# Designing a minibinder for a Rothia DUF7710 protein

A valine on a target loop, surrounded by binder side chains, marks this site on the DUF7710 domain-containing protein from Rothia. An 86-residue minibinder lays its first two helices over that loop, a patch of phenylalanines and some largely polar strands.

Target sequence: MDELYIWVVQGSSASFPSAIFSSREKAVRWIEKYKISGILSKYPLDISIYDWAITQGLFKPKRDDQKTPGFIQSFSTVHIEDSQYVDGVEEG

Starting binder: GEELLEKMLKKMRYYSRKLAAVPDDARSVVAVVKEVAPIVKHSKEELDEIPDSSERIIELKRIIRKLMSAMEKLMAKKLKDVAEAQ

Backbone model:
């Protein structure tokens, strides 16, 4: 059902993610078990967020600076599904 | 529209809190700024693409821009402070 997507957890005190799950349910169980605080994000598999946003019609690079490695490698978008957790509880 | 802006505001608030809570050593400050700065930059571009189609959207954009400006000033101050401490 969510086989084309993965669920990534990055703790609020971390500069990197610590867990990746094949389904949201698995991620949430882990977050609840350990009372994780952080962000849970749904990422497409085998495509960068930059390329995904372009193929979805959610981003169109207009300027040359939007096509540089620095821009691409740090790309983020509000269109990625994410959820915030505090001590294992989703913030509304 | 409005739903997307509310999501953006929640995202900016999360990173604003993360930035405010960072330990004040150079390594920690540099790491959090490298994470947050591009998020703010990309969010500003997305904000500019949303049409001003209602009074609520205009108000949300103003709130978000004010928060983004405060975050940018805080990042700049934190970088300056760790640079001067060395």

Every structure and every effect on binding described here is predicted by computation, not measured. Each candidate adds one binder mutation to the baseline, the best design so far, and is compared with it.

## The aromatic patch and the middle of helix 1

What does His42→Arg do in helix 2? It ranks better and becomes the baseline. Histidine rests against target Phe71 and Phe75 and hydrogen-bonds to the Ser74 backbone. Arginine keeps both rings, adds Phe59 and bonds to the Ser76 backbone instead. Its length and positive charge plausibly suit aromatic faces, outweighing the loss of binder Glu45's hydrogen bond to target Gln66 and binder Glu49's salt bridge to target Lys62.

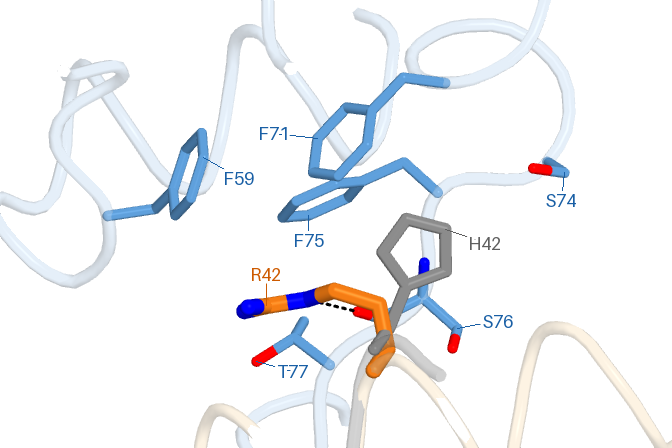
His42→Arg, with the old side chain gray, the new one orange and target residues, including Phe59, Phe71 and Phe75, blue. In every panel, a dashed line is a polar contact in that particular model; some don't hold up in repeat predictions, and the text doesn't count them.

How does Tyr14→Ala fare in helix 1? It brings a large predicted loss. Tyrosine lies across target Ser12, Gly38, Ile39 and Gln84, whereas the alanine variant cannot be placed reliably. A methyl group is probably too small to cover this surface.

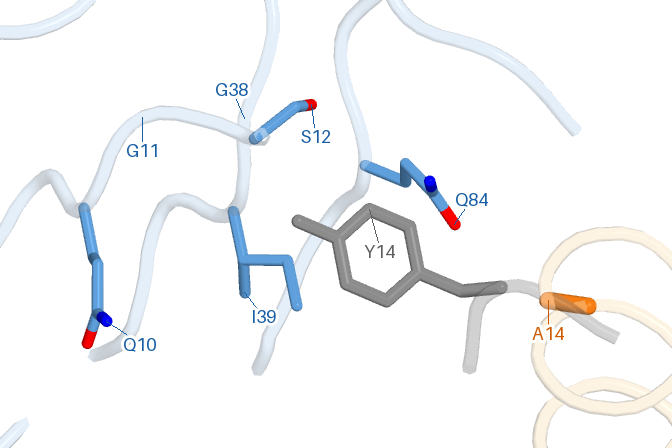
Tyr14→Ala beside target Ser12, Gly38, Ile39 and Gln84.

What follows from Arg42→Val? Computed binding goes down. Valine still touches target Phe71 and Phe75 but gives up Phe59 and the Ser76 bond, suggesting that hydrophobicity cannot replace reach. Salt bridges from binder Lys41 to target Asp65 and binder Glu49 to target Lys62 appear without making up the difference.

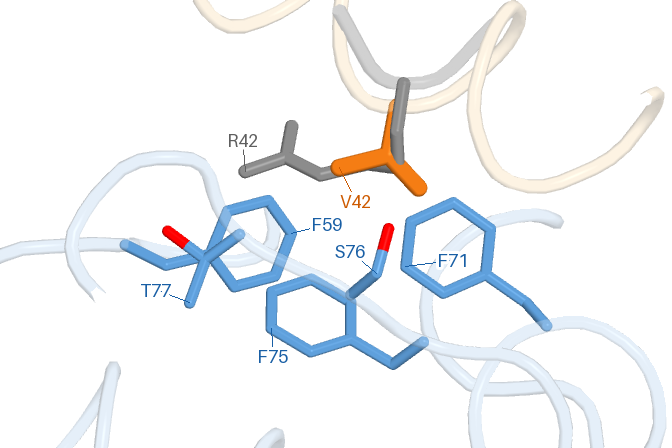
Arg42→Val with target Phe59, Phe71, Phe75 and Ser76.

## A binder loop and the target's Val78 loop

Does Val22→Ala, in a binder loop, matter? The ranking is about the same, and the baseline keeps valine. Neither residue has lasting contact with the target, which fits the neutral result.

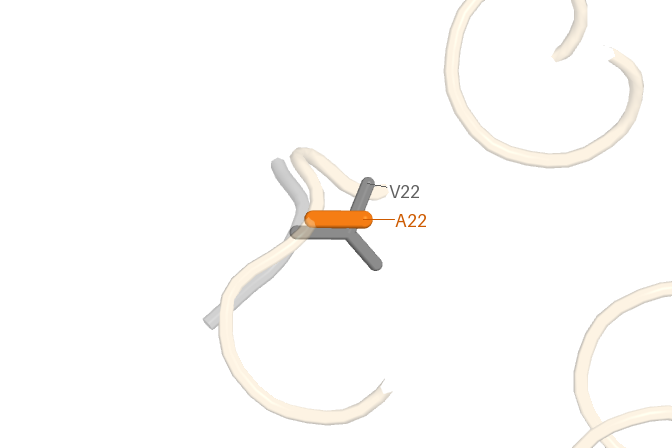
Val22→Ala, with no target residue near enough to draw.

What happens with Glu46→Gln in helix 2? The calculation strongly disfavors it. Glutamate nestles against target Thr77 and Val78, hydrogen-bonding to Thr77 and the Val78 backbone. With glutamine, no dependable arrangement of the complex emerges. The side chains are similar in size, so charge or hydrogen bonding is the likelier cause.

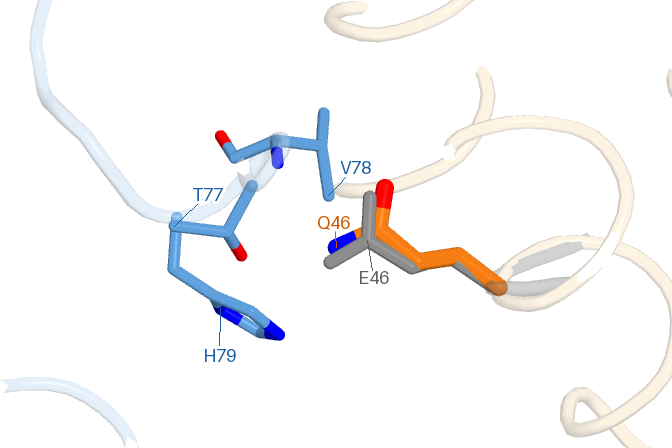
Glu46→Gln overlaid on the earlier design's pose, with target Thr77, Val78 and His79.

How does Leu4→Phe, early in helix 1, compare? It ranks far worse. Both residues touch target Val78 and His79, but binder Glu46 loses its packing against Val78. The rigid ring may disturb the fit around this loop.

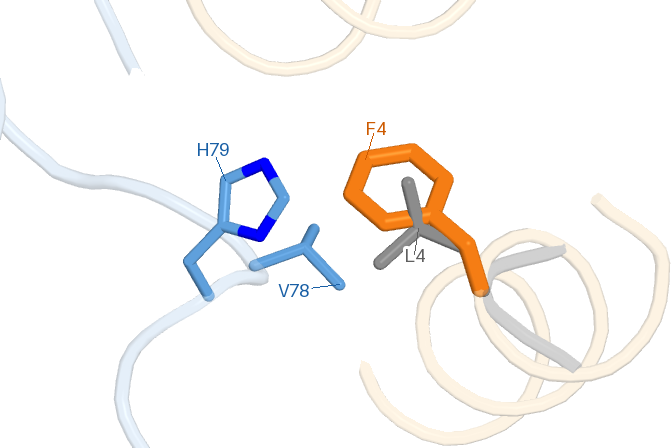
Leu4→Phe beside target Val78 and His79.

And Lys11→Arg, further along helix 1? This candidate is more likely to bind, by the model, so Arg11 joins Arg42 in the baseline. Lysine hydrogen-bonds to the target's Thr77 backbone, while arginine lies against Val78 and forms a salt bridge with Asp82. Its longer side chain and broad charged tip seem to allow packing and charge pairing together.

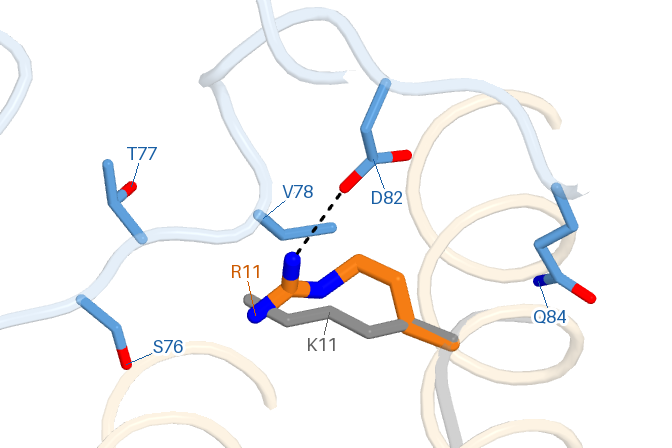
Lys11→Arg with target Thr77, Val78 and Asp82.

## The contact face of helix 2

What comes of Glu45→Met? Computed binding is essentially unchanged, and glutamate stays. A salt bridge to target Arg63 gives way to packing against Phe71, while binder Arg42 leaves Phe71 and settles against target Ser76. These exchanges may roughly cancel.

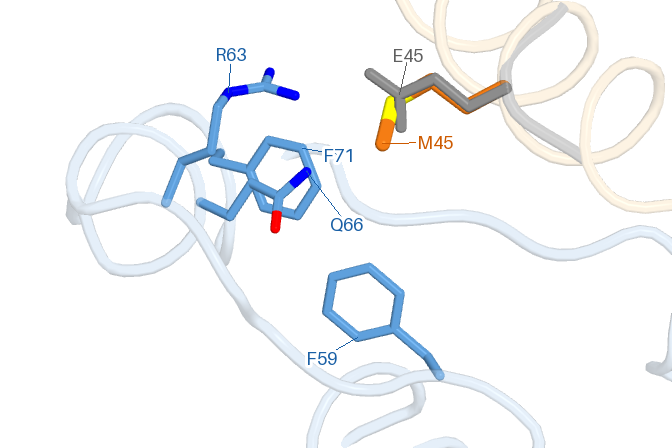
Glu45→Met near target Arg63 and Phe71.

How does Glu46→Gln fare with Arg11 present? Again the predicted loss is large. This time glutamine retains glutamate's contacts with target Thr77 and Val78. Binder Arg11 gains a bond to the Thr77 backbone, and binder Arg42 loses target Phe71. The contacts explain little, though a charged carboxylate may accept stronger hydrogen bonds than a neutral amide.

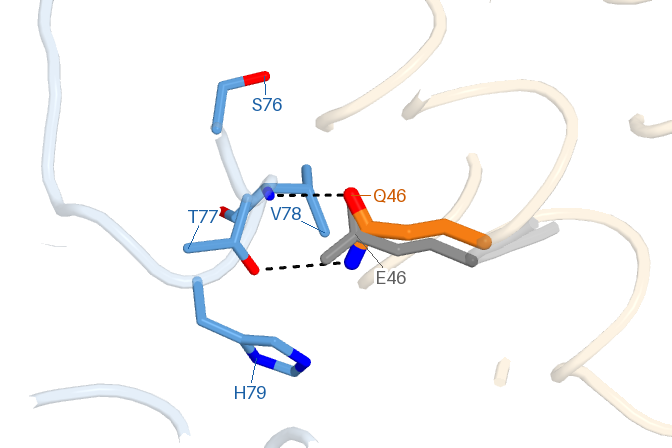
Glu46→Gln with target Ser76, Thr77, Val78 and His79.

Where does Arg42→Gln rank? It ranks worse. Glutamine touches only target Phe75, losing Phe59, Phe71 and the Ser76 backbone bond. Shorter and uncharged, it appears unable to span the aromatic patch.

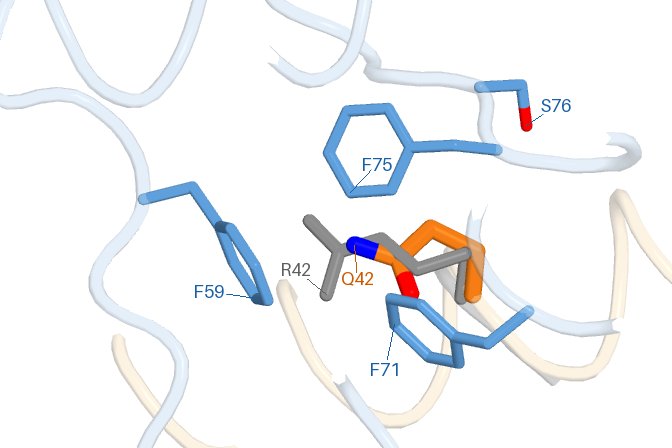
Arg42→Gln with target Phe59, Phe71, Phe75 and Ser76.

## Charges behind and within the interface

What is the effect of Lys78→Leu in the binder's helix 3? Computed binding falls sharply. Neither side chain steadily touches the target, yet the binder shifts position. Direct contacts offer no explanation, although a hydrophobic replacement might alter how the helices pack together.

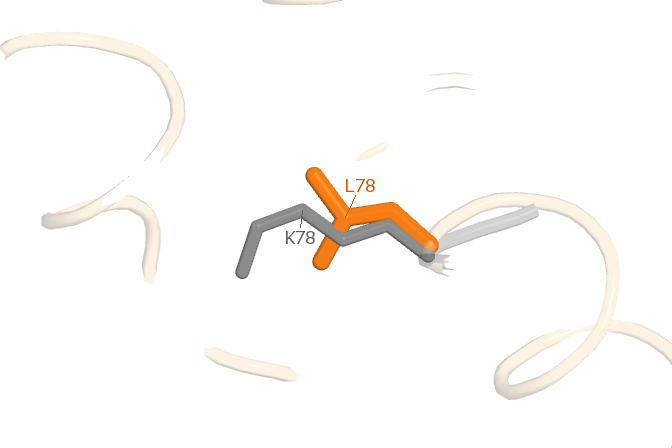
Binder Lys78→Leu, with the old binder overlaid on the new pose and no target residue near enough to draw.

What about Glu35→Arg, a charge reversal in helix 2? It is strongly disfavored by the calculation. Either residue hydrogen-bonds to target Gln10, but helix 1 changes its contacts. Binder Tyr14 loses target Ser12 and Gly38, binder Lys18 trades packing against Ser12 for a bond to its backbone, and binder Lys10 gains packing against target Gly92. Unseating the tyrosine may be the main cost.

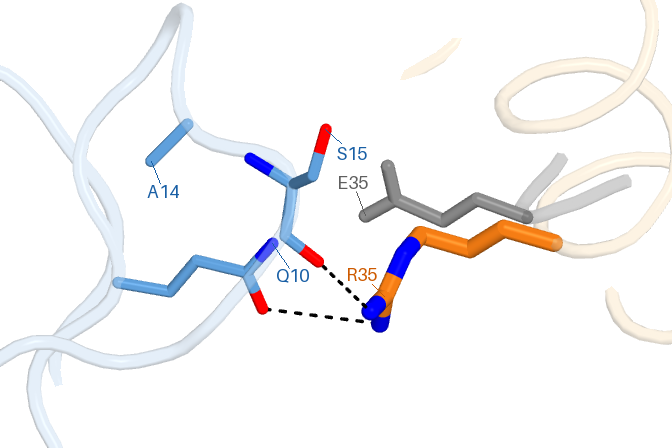
Glu35→Arg near target Gln10, Ala14 and Ser15.

How does the opposite reversal, Arg42→Glu, turn out? By the model, this candidate is far less likely to bind. Where arginine engages the target's phenylalanines and Ser76 backbone, glutamate leaves the binder's placement uncertain. A shorter, negative side chain is probably a poor partner for electron-rich ring faces and backbone oxygens.

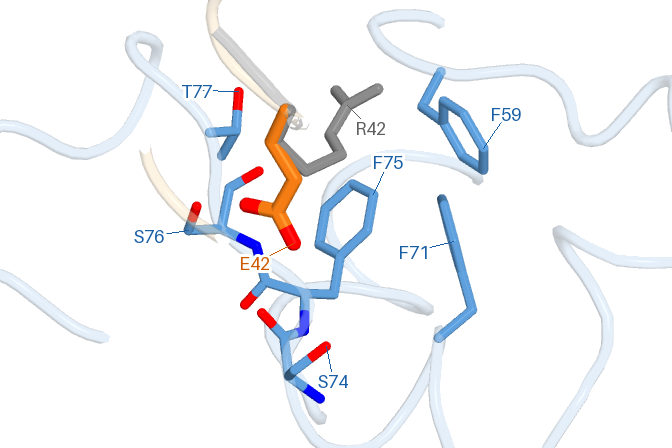
Arg42→Glu overlaid on the earlier design's pose, with target Phe59, Phe71 and Phe75.

## The start of helix 1

What does Leu4→His do? It produces a large predicted loss. Leucine fits against target Val78 and His79, but the histidine variant yields no convincing complex. A polar ring likely makes a poor substitute for an aliphatic chain beside valine.

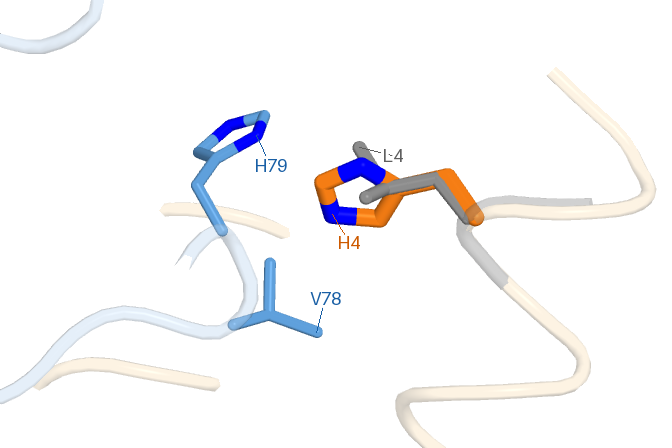
Leu4→His overlaid on the earlier design's pose, with target Val78 and His79.

How does Leu4→Tyr compare with the baseline? It too ranks far worse. Tyrosine keeps target His79 but loses Val78. Phenylalanine, histidine and tyrosine differ in polarity yet all fare badly, suggesting that leucine's shape matters most.

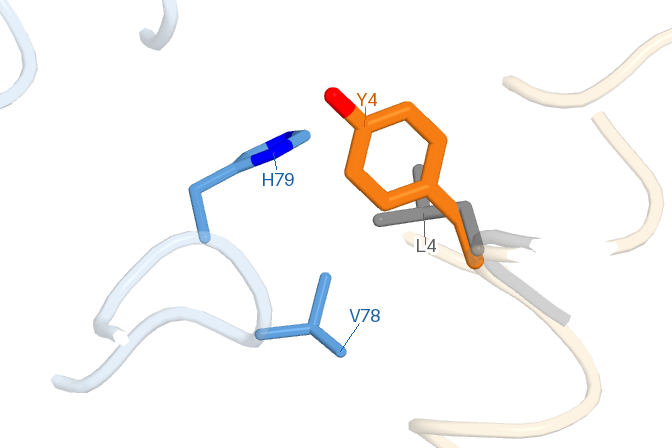
Leu4→Tyr beside target Val78 and His79.

## The C-terminal part of helix 2

What results from Glu45→Ile? Computed binding goes down. The salt bridge to target Arg63 disappears, isoleucine finds no steady partner, and binder Arg42 loses target Phe71. Methionine incurs those same contact losses but reaches Phe71 itself, which may be why it holds its rank.

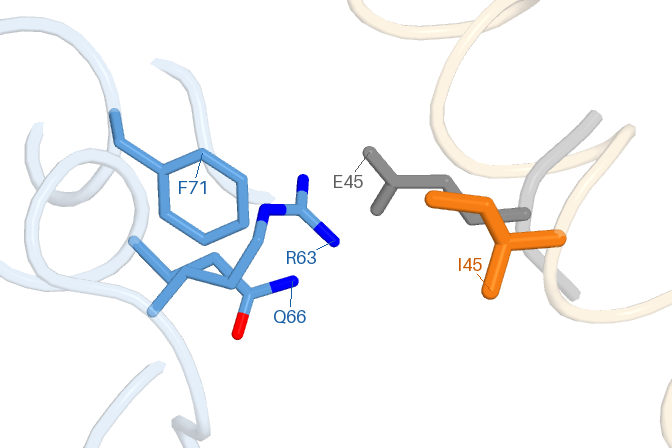
Glu45→Ile near target Arg63, Gln66 and Phe71.

Does Leu47→Ile make a difference? The calculation strongly disfavors it. Neither isomer keeps in contact with the target. Binder Tyr14 loses target Ile39, while binder Lys10 gains packing against target Gly92, modest changes for so large an effect. Branching nearer the backbone might upset the binder's internal packing.

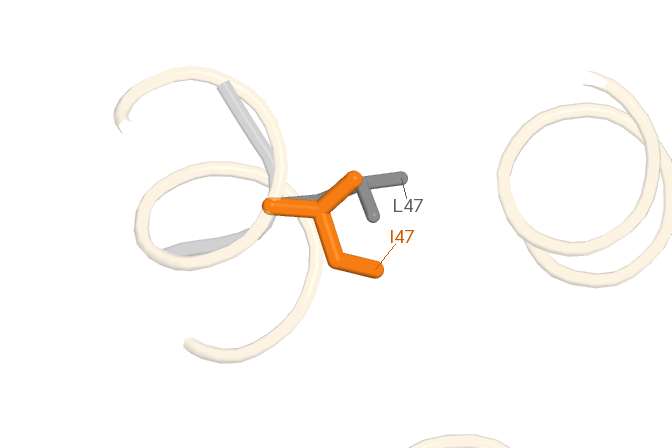
Leu47→Ile, with no target residue near enough to draw.

## The whole interface

The best design carries His42→Arg and Lys11→Arg. It ranks far better than the start, and its interface is predicted with confidence.

Final binder: GEELLEKMLKRMRYYSRKLAAVPDDARSVVAVVKEVAPIVKRSKEELDEIPDSSERIIELKRIIRKLMSAMEKLMAKKLKDVAEAQ

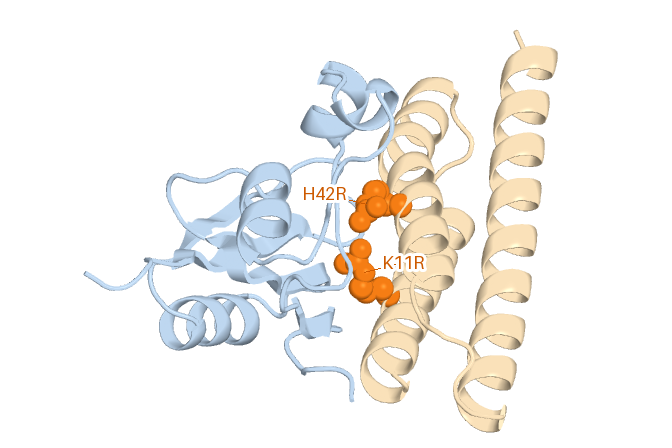
The final complex, with the target pale blue, the binder pale orange and the side chains from Lys11→Arg and His42→Arg as orange spheres.

The predictions favor arginine at binder position 42, spanning target Phe59, Phe71 and Phe75, and at position 11, reaching target Val78 and Asp82. Around the target's Val78 loop they prefer aliphatic leucine at binder position 4 and charged glutamate at 46. Binder position 14 does best with tyrosine's broad ring, and 35 with glutamate. Position 45 is more tolerant, accepting either glutamate's salt bridge or methionine's packing.

The calculations argue against rings at binder position 4, alanine at 14, shorter side chains at 42, charge reversal at 35 or 42, isoleucine at 45 and an amide at 46. They also favor keeping binder Leu47 and Lys78, even though neither steadily touches the target.